# Single replacements in a minibinder designed against archease

The target was archease from Thermodesulfovibrio thiophilus.

Target sequence: MSYQVIDVLGDVGLRAEGRSCEECFINAGLGLYSLITDLNLIEQKETKEFELSTETLEDLLVSFLNELIFIFDTSGFIGNSIEVDIENNIIKVKIHGEVFDPKKHERRLLVKAATYHNLVVKQKNNHWIAEIIFDI

Starting binder sequence: QEVTQEELVNWVEELSEYFSEKFESTFSLIQNYLEYYKEKGKLSKSQVRQLIRRAAEAFKPYLSEEQLKEFIERFESLE

Predicted structure:
Amino acid sequence: MSYQVIDVLGDVGLRAEGRSCEECFINAGLGLYSLITDLNLIEQKETKEFELSTETLEDLLVSFLNELIFIFDTSGFIGNSIEVDIENNIIKVKIHGEVFDPKKHERRLLVKAATYHNLVVKQKNNHWIAEIIFDI
Amino acid sequence: QEVTQEELVNWVEELSEYFSEKFESTFSLIQNYLEYYKEKGKLSKSQVRQLIRRAAEAFKPYLSEEQLKEFIERFESLE
């Protein structure tokens, strides 16, 4: 498990890590989903895919997480497995999961958006760290 | 006369305030870019693209298809 929930002045955030940029983004996405519900209760019935491009890795992380939030808000889809490919500031994502069912799944936090506040995406050797704060 | 990021931000902000009493959650995705612009004075091309996209999605229930098309076409040159 390579993500940790952090509190900053009443806001909720995540610190995610990985041995690659992709692994770090995967862990950030799973961290976000864990704020919303218990991922152990999610079944991988469906797959959702998307692709984004940006000018920086910081914008890419914010756009990626906000796309996950958007997909959940509009369709109820949420996953417990994420595949990520990042090349030339393009991210390709596959999410394995199901539509949230309030009879089966516990609703935890309402996550409104990933923000640019105190945003960090950095590499030291083969170790990647991302930190992001959410608007709840 | 070319459109500016300030015109885009002002347009989105005014409509967001007009509709805000109805949609707290969809509104938050837009607010990230409005707040970033107010703090930094400039959006990146990808941030502009995301602001236009998120605004069009948020306003879709309240604007006609023609109004949404005009919004997108007016500001897409900033992307």

All structures here were modeled, so every effect on binding is a prediction, not a measurement.

## Design 1: R54Y

R54, in the binder's third helix, formed a salt bridge with target E67. With tyrosine in its place, predicted binding was much stronger than for the starting sequence. Y54 hydrogen-bonded to the side chain and backbone of target E67 and rested against target N66 and F70. It probably gained by combining a polar link with ring packing on this target helix. R54Y was carried forward in the best design so far.

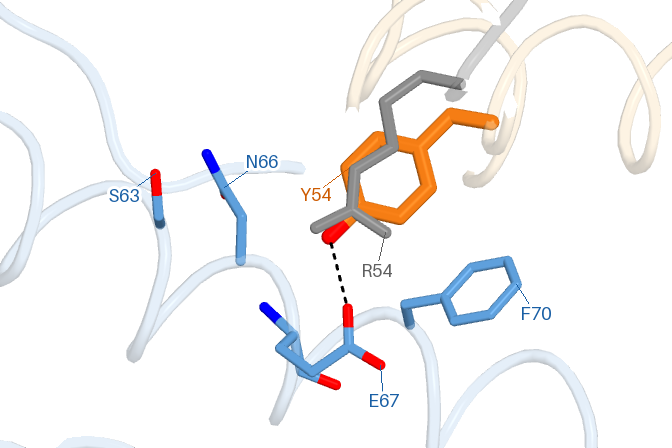
Close-up of R54Y with target S63, N66, E67 and F70, showing the old side chain in gray, the new one in orange and target residues in blue. The close-ups each come from a single predicted structure, whose polar contacts are dashed; some don't hold up in repeat predictions, and the text doesn't count them.

## Design 2: Q47M

Binder Q47, also in the third helix, lay against target Y116 and hydrogen-bonded to it. Methionine was predicted to weaken binding relative to the best design so far. M47 contacted target D59 instead, and binder S44 lost its hydrogen bonds to target E55 and D59. The glutamine amide seemed to supply a polar link that methionine could not, and Q47 was kept.

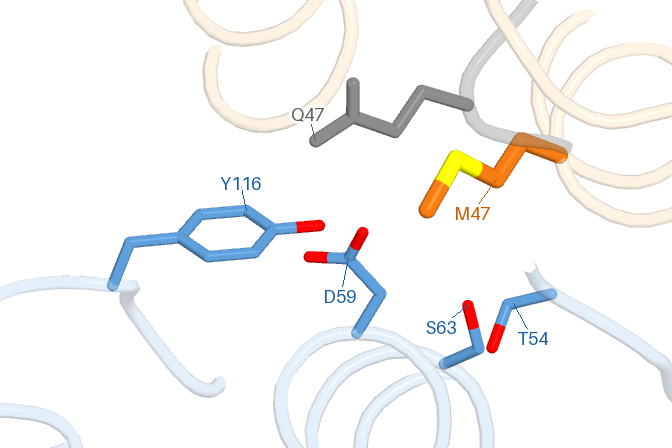
Q47M with target T54, D59, S63 and Y116.

## Design 3: L29F

L29, in the binder's second helix, nestled among target N66, I69, F70 and A113. The phenylalanine design underperformed in silico and was set aside. F29 reached the same residues, but binder Y54 lost its contact with target N66 and its bond to the E67 backbone. The rigid ring may have fitted this largely nonpolar site less well, disturbing its neighbors.

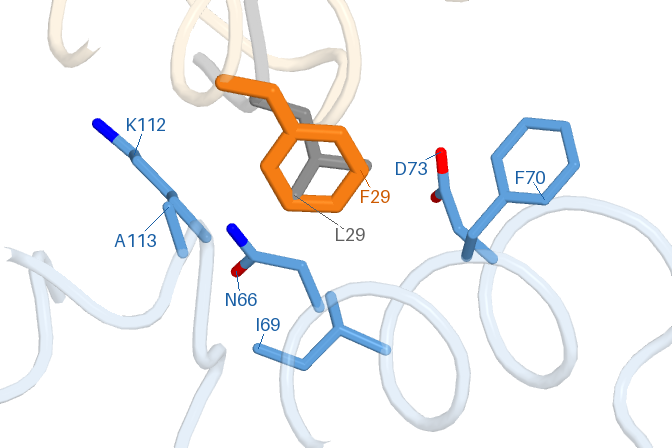
L29F with target N66, I69, F70, D73, K112 and A113.

## Design 4: L29M

The same leucine, seated against target N66, I69, F70 and A113, was changed to methionine. Predicted binding was about level with the best design so far, which kept L29. M29 preserved those contacts. Binder S25 and T26 gained packing against target K112 and F70, respectively, while binder Y54 lost its hydrogen bonds to target E67. A flexible nonpolar chain of similar size was apparently tolerated.

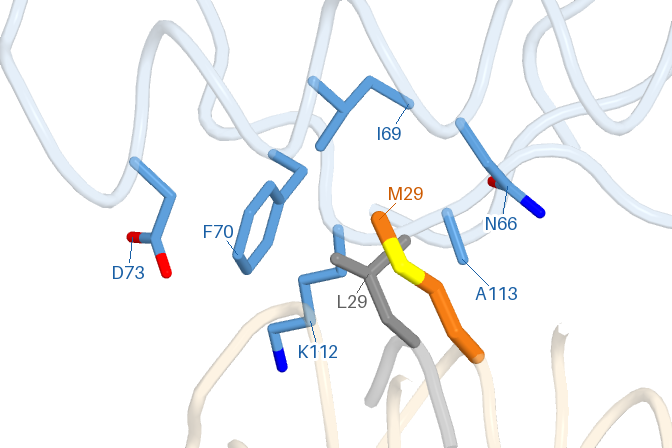
L29M with target N66, I69, F70, D73, K112 and A113.

## Design 5: Y36T

Y36, further along the binder's second helix, leaned against target Y116. Predicted binding was weaker with threonine, and the replacement was dropped. T36 only grazed the target tyrosine, and no other contacts changed. The short side chain most likely could not span the gap that the aromatic ring had filled.

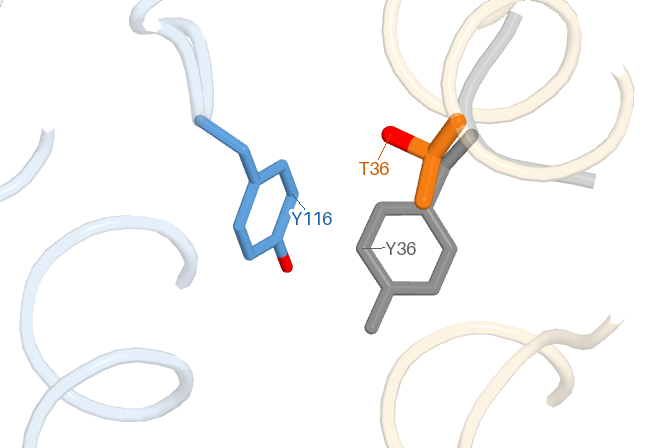
Y36T with target Y116.

## Design 6: S25E

S25, in the binder loop before the second helix, hydrogen-bonded to target D73. Glutamate here was predicted to weaken binding, so serine stayed. E25 lacked that bond and brought its negative charge close to the aspartate. Exchanging a hydrogen-bond donor for a repelling carboxylate plausibly explained the result.

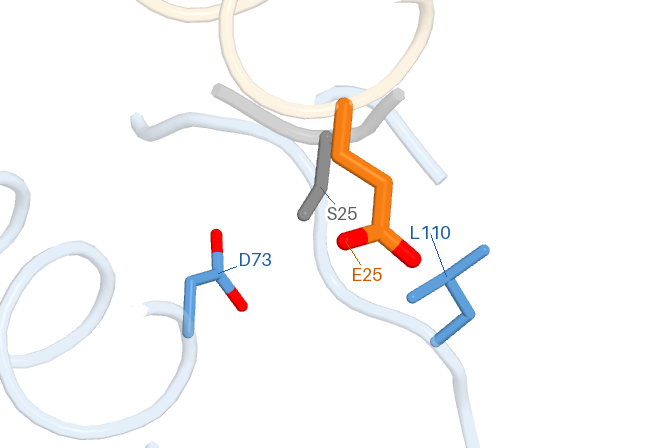
S25E with target D73 and L110.

## Design 7: E35D

E35, in the binder's second helix, had only a marginal contact with target H117. Shortening it to aspartate left predicted binding essentially unchanged, and the replacement was not adopted. D35 had no persistent contact with the target. With the charge preserved, this peripheral position probably had little to lose.

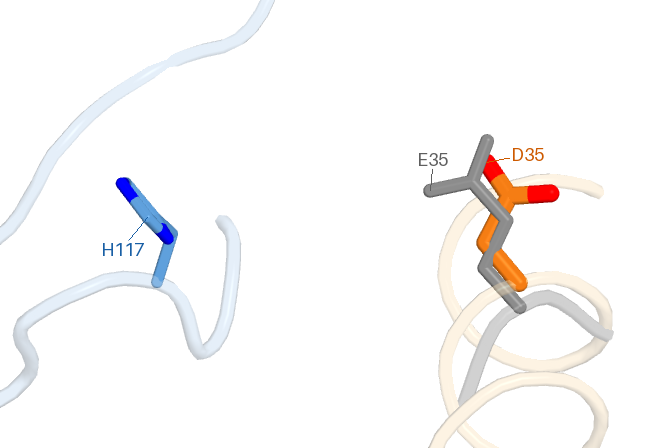
E35D with target H117.

## Design 8: R49Q

In the best design so far, R49 of the binder's third helix just brushed target S53. The glutamine design underperformed in silico, and arginine was retained. Q49 made no lasting target contact, and binder Y54 lost its hold on target N66 and the E67 backbone. So faint an original contact hardly explained the outcome, although losing a positive charge near an acidic surface may have contributed.

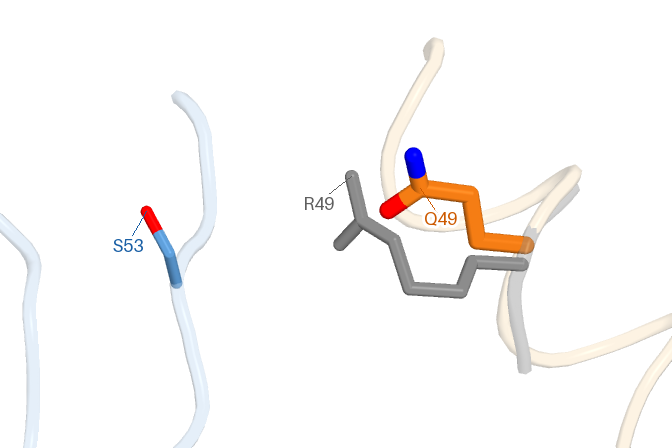
R49Q with target S53.

## Design 9: Y54I

Binder Y54, which touched target N66 and F70 and hydrogen-bonded to target E67, was replaced with isoleucine. Predicted binding was much weaker, and tyrosine remained. I54 contacted only target F70. Binder Q50 gained hydrogen bonds to target S63, but binder S44 lost those to target E55 and D59. Together with the arginine comparison, this suggested that the position needed both ring packing and a polar group reaching E67.

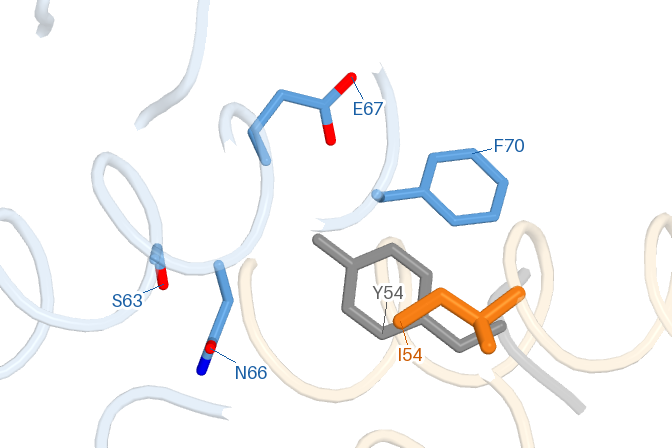
Y54I with target S63, N66, E67 and F70.

## Design 10: E57D

E57, in the binder's third helix, lay against target F70 and T74. With aspartate, the design performed about as well in silico as the best design so far, which was left unchanged. D57 still met target F70 but no longer T74, and binder Y54 lost contact with target N66. A shorter acidic side chain seemed sufficient here.

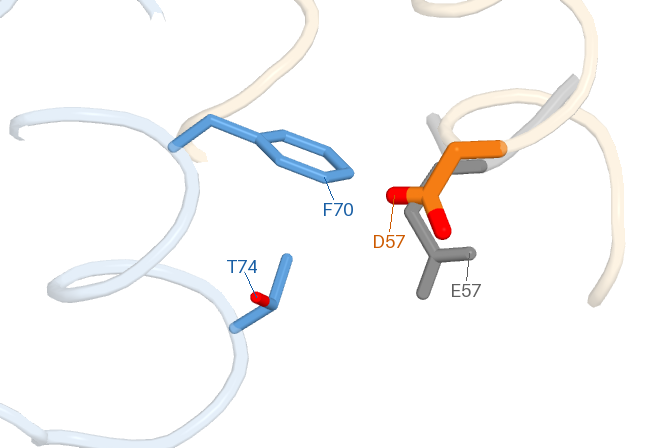
E57D with target F70 and T74.

## Design 11: S28D

S28, in the binder's second helix, rested against target K112. Aspartate made no clear difference to predicted binding and was not carried forward. D28 stayed against the lysine but also approached the negatively charged target D135. Any attraction to K112 may have been offset by repulsion from D135.

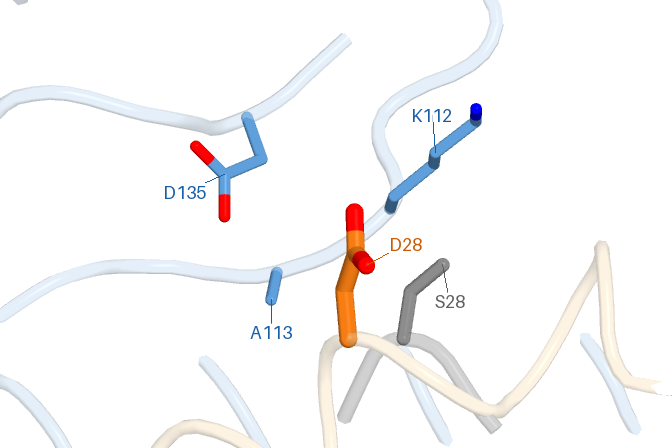
S28D with target K112, A113 and D135.

## Design 12: S46T

S46, near the start of the binder's third helix, touched target T54 and hydrogen-bonded to target E55. Threonine was predicted to weaken binding and was discarded. T46 kept the T54 contact but bonded to the backbone of target S53 instead, and binder S44 also lost its bond to target E55. The added methyl group may have shifted the binder along this target loop, at a cost that new bonds elsewhere did not repay.

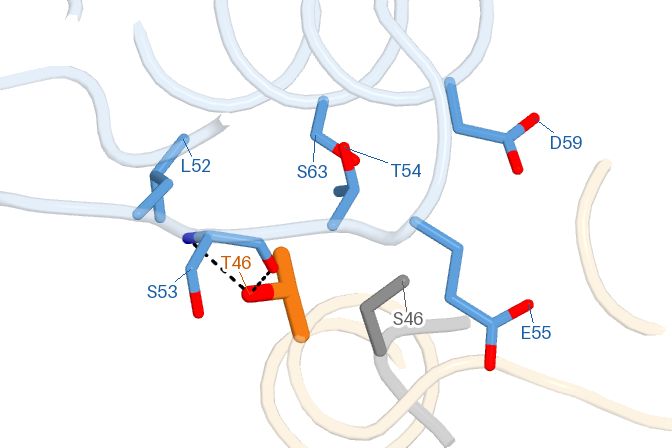
S46T with target L52, S53, T54, E55, D59 and S63.

## Design 13: S44L

S44, in the binder loop before the third helix, hydrogen-bonded to target E55 and D59. The leucine design outperformed the best design so far in silico by a wide margin and took its place, carrying R54Y and S44L.

L44 gave up those bonds and lay against target D59. Farther away, binder F23 gained contacts with target D73 and T74, and binder E24 with target L110. Binder N32 lost its links to target A114 and Y116, and binder S46 its bond to target E55. Exposed hydrogen bonds compete with water and can be worth little, so nonpolar packing and a reseating of the binder may have outweighed them.

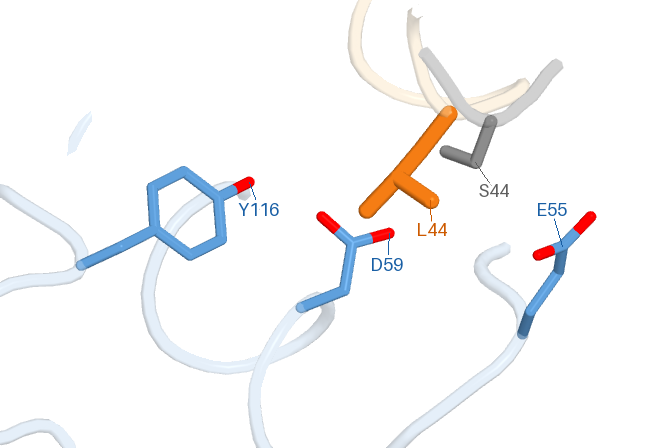
S44L with target E55, D59 and Y116.

## Design 14: E57Y

Binder E57, which now touched only target F70, was replaced with tyrosine. Predicted binding was far weaker, so glutamate stayed. Y57 reached target F70 and T74, but binder F23 lost its contacts with target D73 and T74, and the backbone of binder S25 lost its bond to D73. Since the smaller aspartate had been tolerated, the bulky ring probably displaced this binder loop.

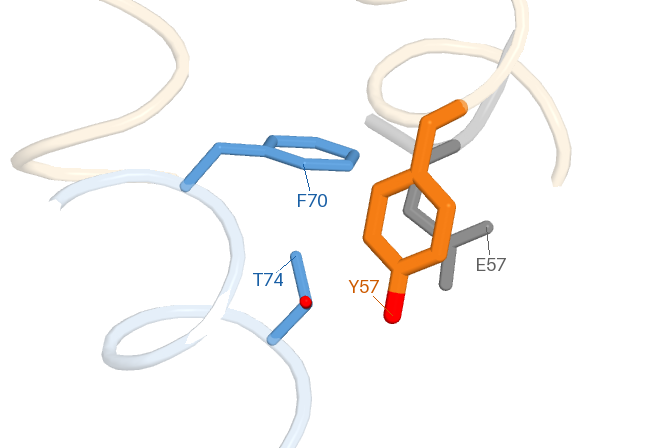
E57Y with target F70 and T74.

## Design 15: F23Y

F23, in the loop before the binder's second helix, lay against target D73 and T74. Tyrosine was predicted to strengthen binding, and F23Y joined R54Y and S44L in the best design so far. Y23 kept the same contacts, and distant binder R49 gained a hydrogen bond to target S53. The hydroxyl may have suited these polar surroundings, but it formed no identified bond to the target, leaving the gain largely unexplained.

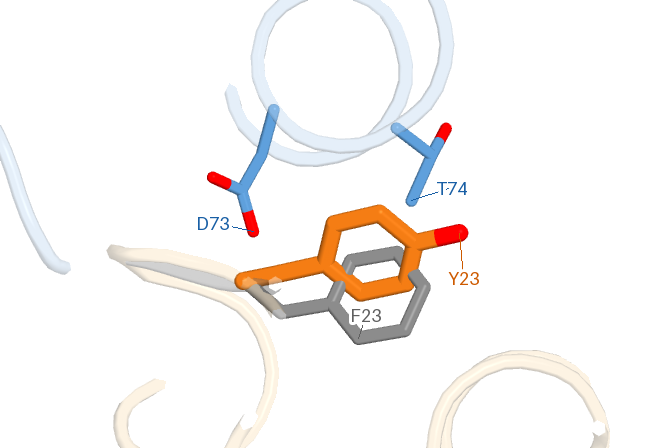
F23Y with target D73 and T74.

## Design 16: N10D

N10, in the binder's first helix, had no persistent contact with the target. Predicted binding was much the same with aspartate, and asparagine was kept. D10 likewise stayed clear of the target, although binder Q50 gained a hydrogen bond to target S63. The position was presumably too remote for the added charge to matter.

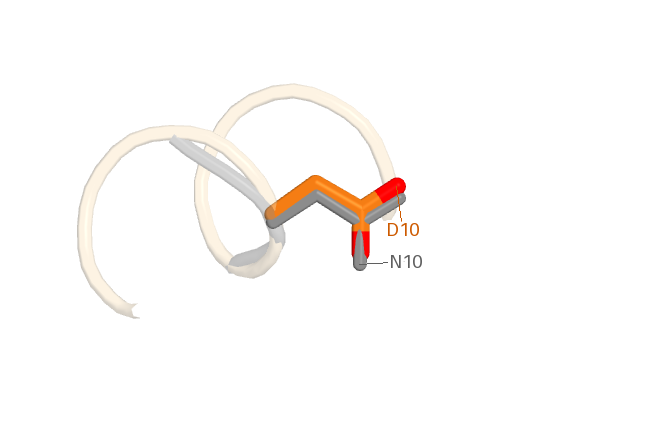
Close-up of N10D, with no target residue near enough to be drawn.

## Design 17: L29W

Binder L29, still seated among target N66, I69, F70 and A113, was changed to tryptophan. This design underperformed badly in silico and was not kept. Of the leucine's partners, W29 retained only F70, turning toward target T74 and hydrogen-bonding to target D73. Binder Y23 lost its contacts with D73 and T74, and binder E24 its backbone bond to D73. The indole appeared too large for the site and seemed to take space from the binder's own loop.

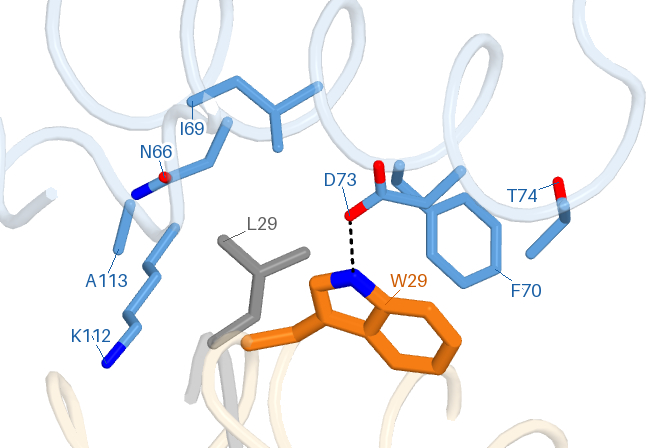
L29W with target N66, I69, F70, D73, T74, K112 and A113.

## Design 18: L29Y

Tyrosine was next substituted for binder L29 at the site formed by target N66, I69, F70 and A113. It was predicted to weaken binding greatly, and leucine remained. Y29 touched only target F70, while binder Y23 again lost target D73 and T74, and binder E24 its backbone bond to D73. Across the replacements at this position, the site appeared to accept leucine-sized aliphatic chains, with phenylalanine fitting less well and larger, more polar rings much worse.

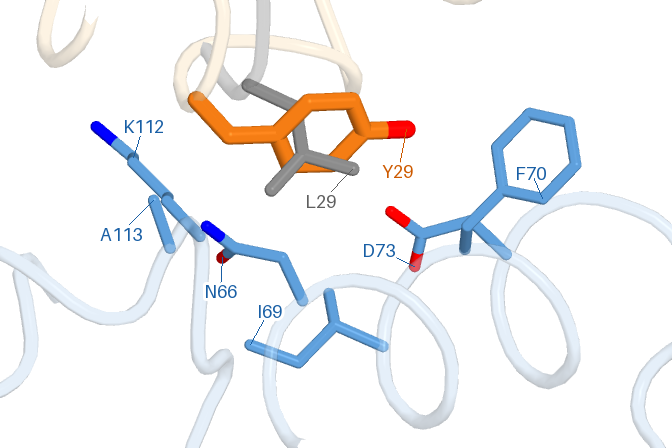
L29Y with target N66, I69, F70, D73, K112 and A113.

## Design 19: L44H

Binder L44, the loop residue resting against target D59, was replaced with histidine. Predicted binding was weaker than for the best design so far, so leucine was retained. H44 touched the same aspartate and nothing else changed, so the contacts did not account for the difference. Leucine's advantage over both serine and histidine suggested a preference for a nonpolar side chain.

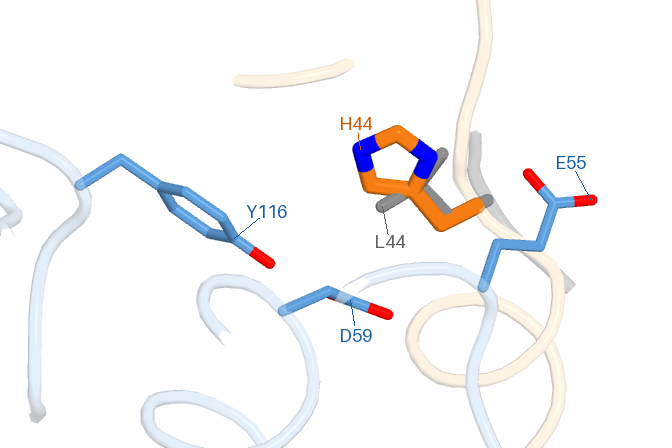
L44H with target E55, D59 and Y116.

## The final design

The best design overall was design 15, which combined F23Y, S44L and R54Y. Its predicted binding was much stronger than that of the starting sequence, and its interface was modeled with confidence.

Final binder sequence: QEVTQEELVNWVEELSEYFSEKYESTFSLIQNYLEYYKEKGKLLKSQVRQLIRYAAEAFKPYLSEEQLKEFIERFESLE

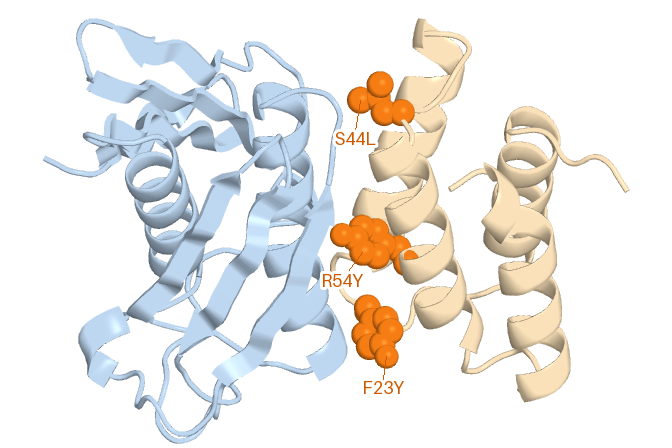
The whole final complex, with the target in pale blue, the binder in pale orange and the side chains that differ from the start as orange spheres.

## What the predictions favor against this target

The modeled interface centered on the target helix bearing N66, E67, I69 and F70. Here the predictions favored tyrosine at binder position 54, covering target F70 while bonding to E67, over arginine or isoleucine. Binder position 29 called for a medium-sized aliphatic chain, either leucine or methionine. In the final model, binder Q50 and R53 also engaged target E67, although neither was varied.

Around target D73 and T74, the predictions favored tyrosine over phenylalanine at binder position 23, serine over glutamate at 25, and glutamate or aspartate over tyrosine at 57. On the other side, they favored leucine at binder position 44 against target D59, the small serine at 46 beside target T54, and arginine at 49 near target S53. Target Y116 was best served by the ring of binder Y36 and the amide of binder Q47. Aspartate at binder positions 10, 28 and 35 made little predicted difference.

The changes to avoid, according to the predictions, were aromatic rings at binder positions 29 and 57, an added negative charge at 25 beside target D73, and loss of the side chains that reached target Y116 or bonded to E67 from position 54. A new contact was not enough in itself, since bulky residues that gained one while dislodging the binder loop from target D73 and T74 gave much weaker predicted binding.